Designing a minibinder against a DUF2383 domain-containing protein

Our target is a DUF2383 domain-containing protein from Pseudomonadota.

Target sequence: MSETPASDLKERIDTIEEAYELFLAYAAQGRERDDESEAGGVRAFLGKAIGALDGLHGAAIEAAGNASQGAREWASYLEIVKDDAARAKTLLEFAAAQPFLSSELIDNLNATNHVRTLLTDVFLLDSALDANAGA

Starting binder: SPERDEYRRLTLVLQEILNDMRQAAKAGDDAAFDRLRDRFEALVRRWGNSPSPEIRSLVARHKAIFDEIVRQAQ

Modelled complex:
């Protein structure tokens, strides 16, 4: 359980990155379908990623606090993160709604610009917050 | 931190290359696939013996995915 805003955000980012790693591995397996009974499988990580995205904007706002410098630019940037997280979440929810998750479907999900953009967003966000933590 | 930034930057690059290799394989673009394969192998050589256990683990996990992609393309 996260005890601070920065810890909660970091946990969500770690979850998203871990899920994407599993999606890349799954995409390479050549499977025609998932086994829904498999604990820790691709469906479990879709759920975890969706959950991490669902609160990402709120966690980012809390982690950024009331920035005294660049407040307008922070606010505008976090709206971009919000929009990108929503788009990625929609794609993950679409995948999770399918009766079977083939490696080909996950491969196509991984290649979408919305998912890849969200990953670069969280890198920039984490880097910017880390750089400011020492000030 | 510089070390945390390096870990995340390496993660992003490794994952982008793996994704691009999958797409190149699907498109039948052998030249792109070979260039991406070479880039990934160069990163493994540079970072696979890092003094950081976390970076070594990161590279090893992604190398396993890389090996499967290469196997599937053969």
């Amino acid at each position: 359980m996260s005890e601070t805003p920065a810890s909660d955000l970091k946990e969500r980012i770690d979850t998203i990155e871990e899920a994407y790693e599993l999606f890349l591995a799954y995409a390479a397996q050549g499977r025609e379908r998932d086994d829904e009974s498999e604990a820790g499988g691709v469906r479990a990580f879709l759920g975890k990623a969706i959950g991490a995205l669902d609160g990402l904007h709120g966690a980012a706002i809390e982690a950024a606090g009331n920035a005294s410098q660049g407040a307008r630019e922070w606010a505008s940037y976090l709206e971009i993160v919000k929009d990108d997280a929503a788009r990625a979440k929609t794609l993950l929810e679409f995948a999770a709604a399918q009766p079977f998750l083939s490696s080909e479907l996950i491969d196509n999900l991984n290649a979408t610009n919305h998912v890849r953009t969200l990953l670069t967003d969280v890198f920039l966000l984490d880097s910017a917050l880390d750089a400011n933590a020492g000030a | 931190s510089p070390e945390r930034d390096e870990y995340r930057r390496l993660t992003l690059v490794l994952q982008e290359i793996l994704n691009d290799m999958r797409q190149a394989a699907k498109a039948g673009d052998d030249a792109a696939f070979d260039r991406l394969r070479d880039r990934f192998e160069a990163l493994v050589r540079r970072w696979g013996n890092s003094p950081s256990p976390e970076i070594r683990s990161l590279v090893a996990r992604h190398k396993a995915i890389f090996d499967e992609i290469v196997r599937q393309a053969q």

Every structure and outcome we discuss is computed, and none has been checked by experiment.

Variant 1. Asp20→Ser + Ile69→Ala, applied to the starting binder as our reference, is predicted to be neutral. Ser20, in the binder's first helix, gives up a salt bridge to target Arg116, while Ala69, in the third, loses a faint touch on target Ala28. Binder Leu12 and Gln15 now hydrogen-bond to Arg116, which may compensate. We keep the reference.

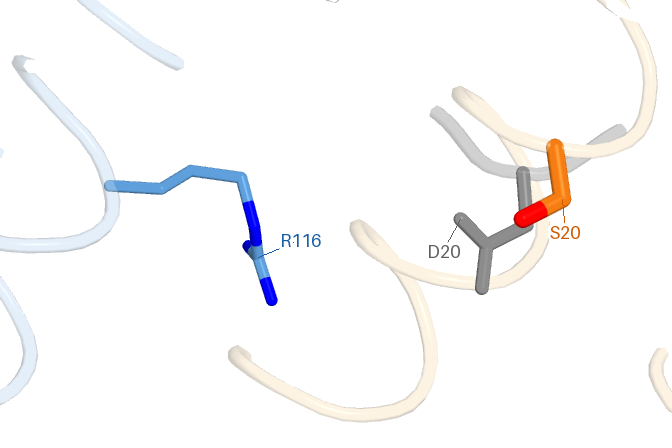
Asp20→Ser near target Arg116, with the old side chain gray, the new one orange and target residues blue, as in every close-up. Each close-up shows one of several predicted models, with close polar atoms joined by dashes; the text counts only contacts that most of the models share.

Variant 2. Ser1→Asp + Glu68→Ile leaves the ranking about unchanged. At the binder's tip, a backbone hydrogen bond to target Asp130 fades to a graze. Ile68 rests against target Ala28 as the glutamate did, so that contact seems not to need a charge. Neither mutation is retained.

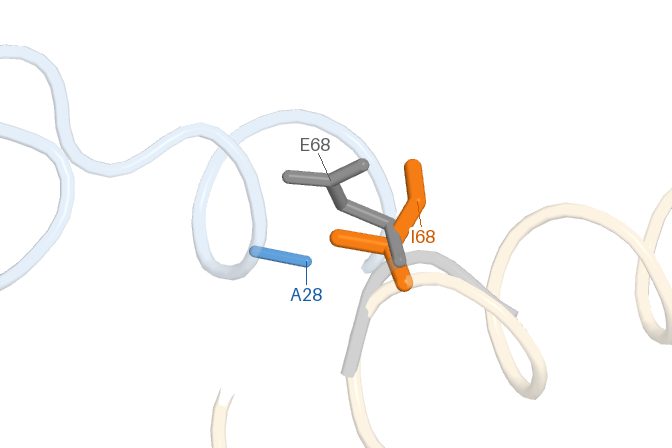
Glu68→Ile beside target Ala28.

Variant 3. Leu12→Phe + Lys26→Phe + Arg61→Lys ranks far lower. Phe12 keeps target Thr120 but trades Leu119 for Arg116. Phe26 cannot reproduce the lysine's salt bridge to target Asp107 or its hydrogen bond to Asn108. Lys61 still pairs with target Glu21 but no longer lies against it. Any of these changes could be costly.

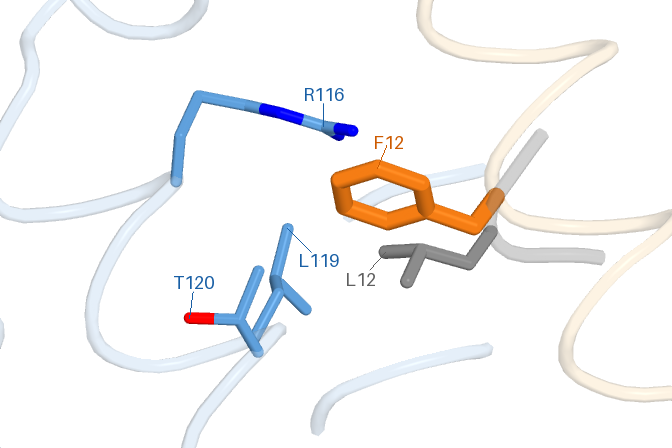
Leu12→Phe among target Arg116, Leu119 and Thr120.

Variant 4. With Arg4→Glu + Arg9→Ile + Asp20→Glu, predicted affinity decreases sharply. The binder can no longer be placed reliably, so we reason from the old contacts: Arg4 paired with target Asp126, Arg9 lay against Phe123, and Asp20 paired with Arg116. Putting a negative charge at position 4, facing an aspartate, is one plausible cause.

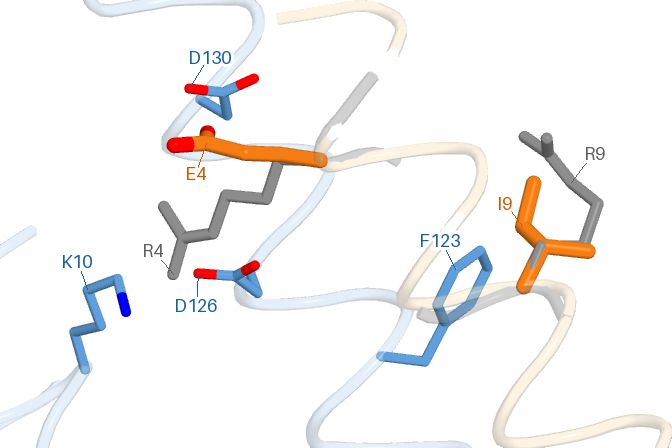
Arg4→Glu + Arg9→Ile laid onto the reference pose, with target Lys10, Phe123, Asp126 and Asp130.

Variant 5. Arg61→Asn + His62→Arg + Glu68→Val is predicted to be strongly deleterious, and its docking is uncertain. In the reference, binder Arg61 and His62 both lean on target Glu21, with the arginine forming a salt bridge. Disturbing both may matter more than changing position 68, which accepted isoleucine earlier.

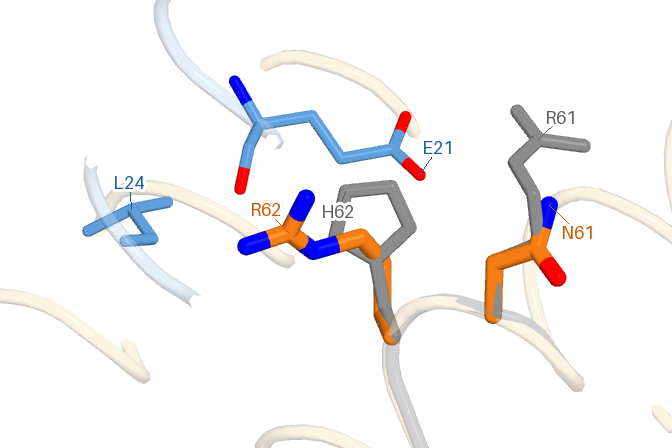
Arg61→Asn + His62→Arg overlaid on the reference pose near target Glu21 and Leu24.

Variant 6. Arg8→Leu + Arg9→Val + His62→Asn ranks much worse, again without a dependable binding geometry. Binder Arg8 formed salt bridges with target Asp14, Glu17 and Asp126, and leucine offers those acids no polar partner. But the binder residues touching target Phe123 from position 9 and Glu21 from position 62 also change, so the cause stays open.

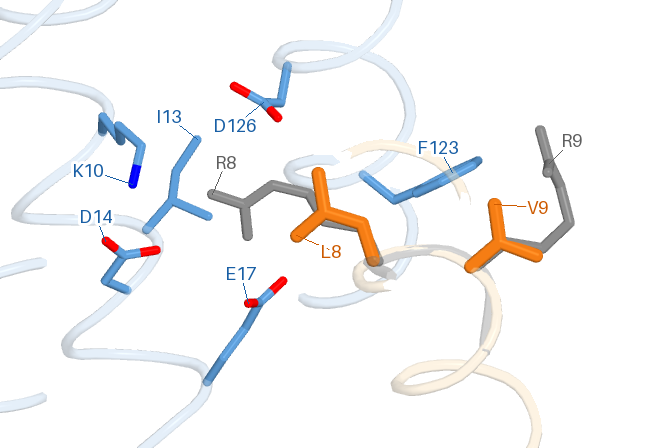
Arg8→Leu + Arg9→Val placed on the reference pose, with target Asp14, Glu17, Phe123 and Asp126.

Variant 7. For Arg22→Ile + Gln23→Leu, predicted affinity increases. Late in the first helix, Arg22 bonded to target Asp107 and the backbone of Ala27, and Gln23 also hydrogen-bonded to Asp107. Now Ile22 nestles against Ala27, Ala28 and Asp107, with Leu23 also against Asp107. Binder Lys26 gains a salt bridge to target Glu104, and binder Ile69 and Gln72 engage target Ala28 and Gln29, respectively. A snugger fit around the alanines may outweigh the lost polar bonds. This becomes the reference.

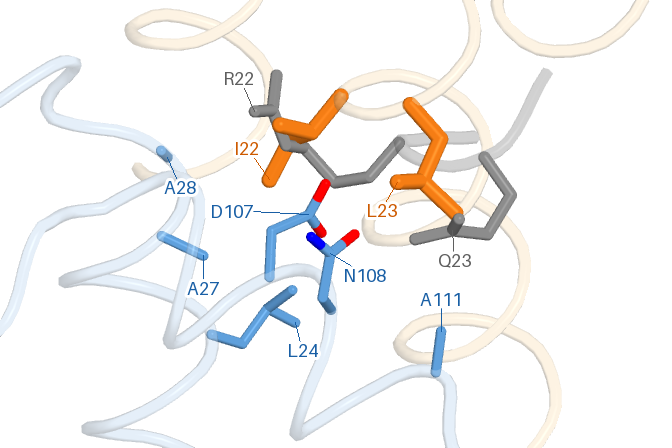
Arg22→Ile + Gln23→Leu near target Ala27, Ala28, Asp107 and Ala111.

Variant 8. Arg4→Val + Leu12→Arg + Arg61→Thr ranks far below the new reference and yields no trustworthy placement. It removes the arginines that paired with target Asp126 and Asp130 and with Glu21. It also puts a charge where binder Leu12 covered target Leu119, Thr120 and Phe123, a largely nonpolar patch likely to suit it poorly.

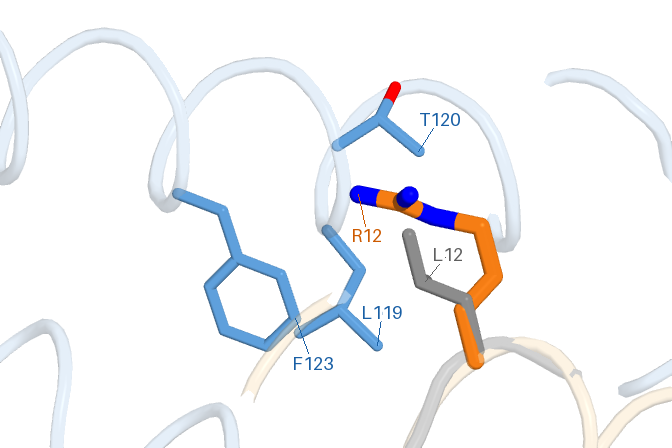
Leu12→Arg superimposed on the reference pose beside target Leu119, Thr120 and Phe123.

Variant 9. Arg8→His + Gln72→Arg is predicted to be neutral. His8 replaces salt bridges with a hydrogen bond to target Glu17 and stays against Phe123 and Asp126, suggesting that a polar ring can stand in for arginine. Near the binder's end, Arg72 exchanges a backbone hydrogen bond to target Gln29 for contact with Gln29 and Gly30. The reference stands.

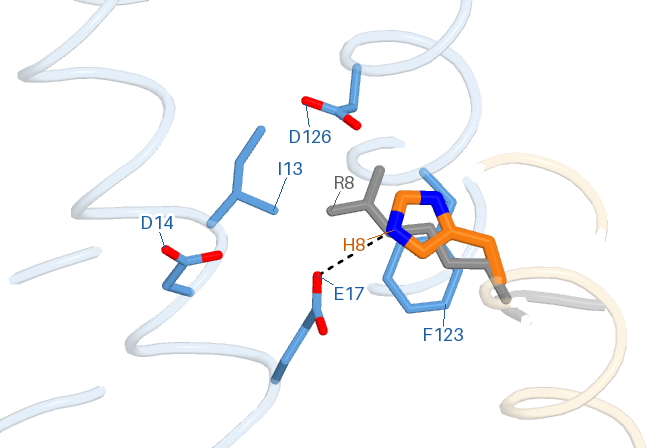
Arg8→His with target Glu17, Phe123 and Asp126.

Variant 10. Under Leu12→Tyr + Glu16→Gly + Ile65→Asn, predicted affinity decreases steeply. Tyr12 loses target Leu119, Gly16 forfeits a salt bridge to Arg116, and Asn65 keeps Ala25 but loses Leu24. Both helices thus surrender contact with a target leucine, and glycine may also destabilize the first helix.

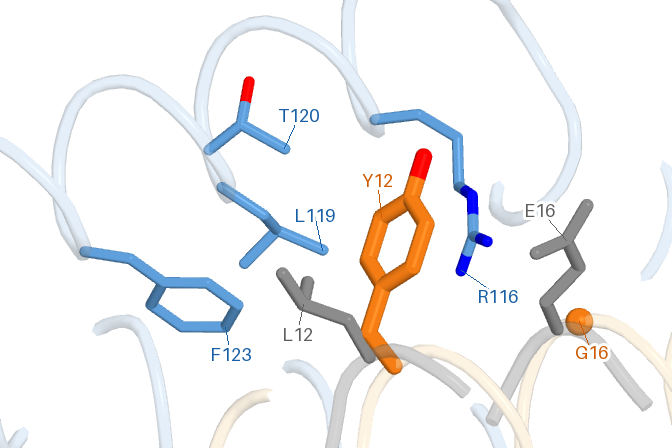
Leu12→Tyr + Glu16→Gly facing target Arg116, Leu119, Thr120 and Phe123.

Variant 11. Arg4→Trp + Ile65→Ala ranks much lower, with the binder's position left unresolved. Tryptophan cannot replace the salt bridges to target Asp126 and Asp130, and alanine is probably too short to cover target Leu24 and Ala25 as isoleucine did. We cannot separate the two effects.

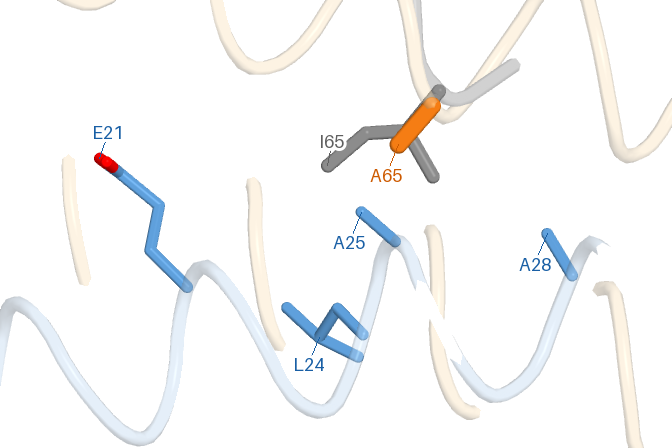
Ile65→Ala near target Leu24 and Ala25.

Variant 12. Asp5→Glu + Ile65→Met is predicted to be deleterious, though less severely. Glu5 preserves the hydrogen bond to target Ser127, and Met65 keeps Leu24 and Ala25 while adding Glu21. The contacts do not explain the decline, although the more rigid, branched isoleucine may simply fit better.

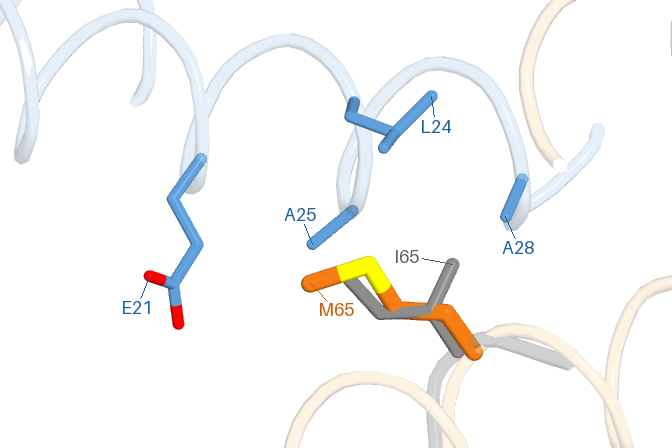
Ile65→Met with target Glu21, Leu24 and Ala25.

Variant 13. Asp5→Ser + Leu18→Tyr + Asn19→Val ranks far worse. Ser5 loses the hydrogen bond to target Ser127. Tyr18 touches target Leu24 as leucine did, and Val19 settles against Ala111, where asparagine made only glancing contact. Elsewhere, binder Arg4 loses target Asp126 and binder Leu12 loses target Leu119, perhaps because the bulky tyrosine shifts the helix.

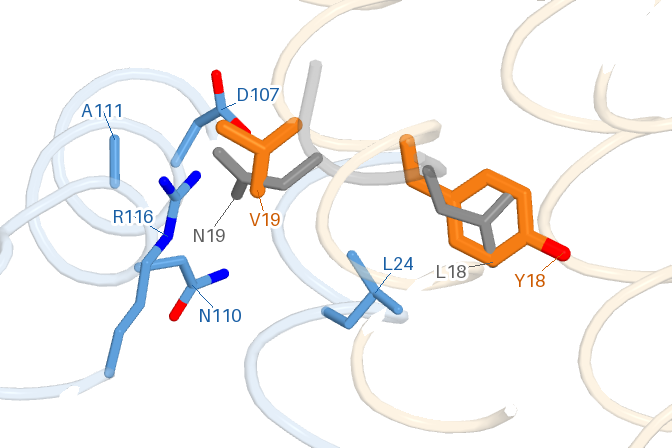
Leu18→Tyr + Asn19→Val near target Leu24, Asn110 and Ala111.

Variant 14. Arg4→Lys + Asn19→Val + Gln72→Arg is predicted to be beneficial. Lys4 keeps the salt bridge to target Asp126, though not to Asp130. Val19 fits against target Asn110 and Ala111, and Arg72 lies along Gln29 and Gly30. The valine's firmer contact may help, but it also appeared in the poor variant 13, and Arg72 in the neutral variant 9, so neither earns sole credit. All three mutations enter the reference.

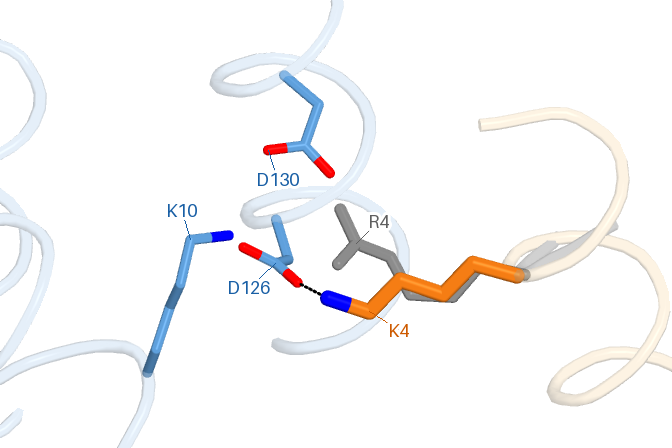
Arg4→Lys with target Lys10, Asp126 and Asp130.

Variant 15. With Leu12→Asp + Gln15→Met, the design ranks far lower. Asp12 retains target Phe123 but loses Leu119 and a backbone hydrogen bond to Arg116. Position 15 switches from target Leu24 to Tyr20. Burying a carboxylate against the nonpolar patch is the likelier problem.

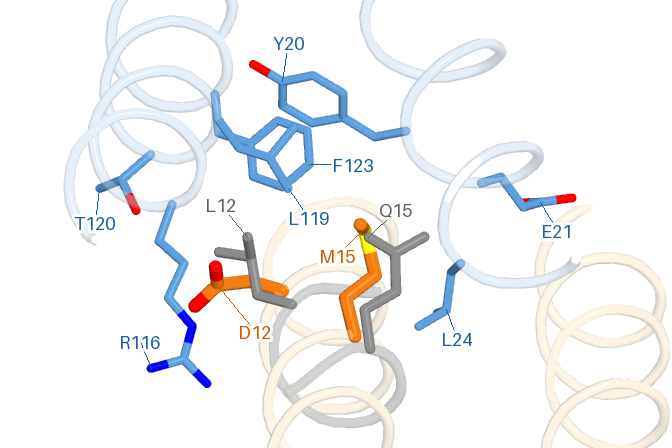
Leu12→Asp + Gln15→Met among target Tyr20, Leu24, Arg116, Leu119 and Phe123.

Variant 16. Arg8→His + Gln15→Met + Ile22→Arg ranks about level with the reference. His8 trades its salt bridges for hydrogen bonds to target Asp126, Ser127 and the Phe123 backbone. Met15 reaches target Tyr20, Leu24 and Leu119, and its tolerance here supports our suspicion of Asp12. Arg22 restores its bonds to target Ala27 and Asp107, but binder Leu23 slips off Asp107. Gains and losses may cancel, and we adopt nothing.

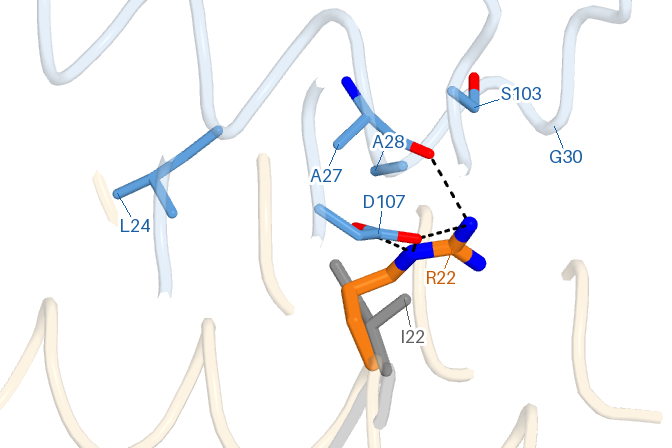
Ile22→Arg beside target Ala27, Ala28 and Asp107.

Variant 17. Arg8→His + Thr11→Phe + Gln15→Ser ranks higher. Thr11 had no lasting contact, whereas Phe11 lies among target Glu17, Tyr20, Glu21 and Phe123. His8 repeats the hydrogen bonds we just saw, and Ser15 stays against target Leu24 while bonding to Arg116. Since His8 appeared in two neutral variants, the ring filling unused space is an attractive explanation, possibly helped by the smaller serine nearby, but no variant isolates it. This is our new reference.

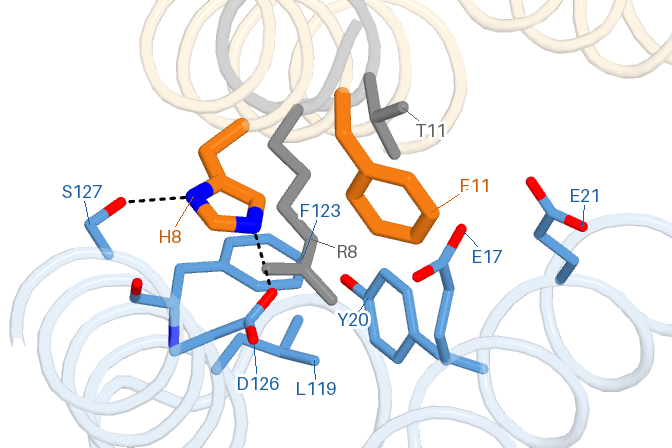
Arg8→His + Thr11→Phe with target Glu17, Tyr20, Glu21, Phe123, Asp126 and Ser127.

Variant 18. Leu23→Lys + Arg72→His is predicted to be neutral. Lys23 forms a salt bridge with target Asp107 and a hydrogen bond with Asn108. His72 still touches target Gln29 but loses its backbone bond and Gly30, and binder Val19 loses target Asn110. The new polar bonds bring no net gain, so the reference remains.

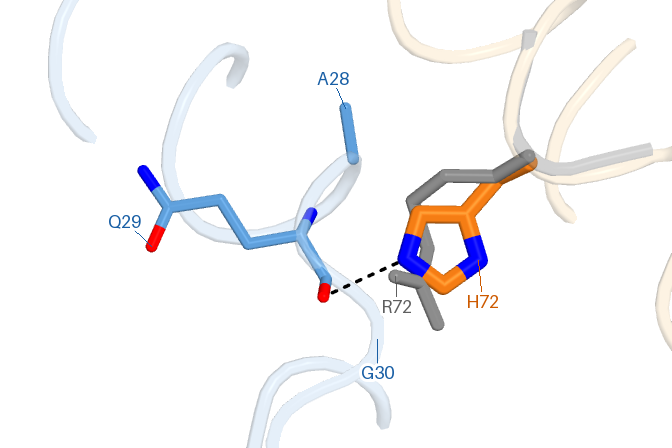
Arg72→His near target Ala28, Gln29 and Gly30.

Our best design is variant 17, which ranks far better than the start and has a confidently predicted interface. It carries Arg4→Lys + Arg8→His + Thr11→Phe + Gln15→Ser + Asn19→Val + Arg22→Ile + Gln23→Leu + Gln72→Arg.

Final binder: SPEKDEYHRLFLVLSEILVDMILAAKAGDDAAFDRLRDRFEALVRRWGNSPSPEIRSLVARHKAIFDEIVRRAQ

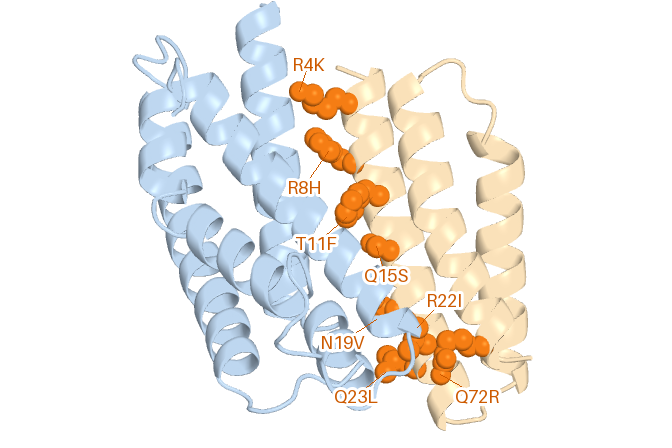
The final complex, with the target pale blue, the binder pale orange and side chains that differ from the start as orange spheres.

So what does this target want? Remembering that mutations always came in groups, the predictions favor a nonpolar center on the binder's first helix: Phe11 between target Tyr20 and Phe123, Leu12 over Leu119, Thr120 and Phe123, and Val19 and Ile22 against target Ala111 and Ala27, respectively. On the third helix, they favor Ile65 over target Leu24 and Ala25.

Around that center, they favor partners for the target's acids: lysine or arginine at binder position 4 and histidine or arginine at 8 for Asp126, Lys26 for Glu104, and Arg61 with His62 for Glu21. Binder positions 15, 23, 68 and 72 appear more forgiving.

The predictions disfavor charged or aromatic replacements for binder Leu12, any tested substitute for Ile65 or Arg61, and loss of the positive charge at position 4. Every variant containing one of these ranks lower.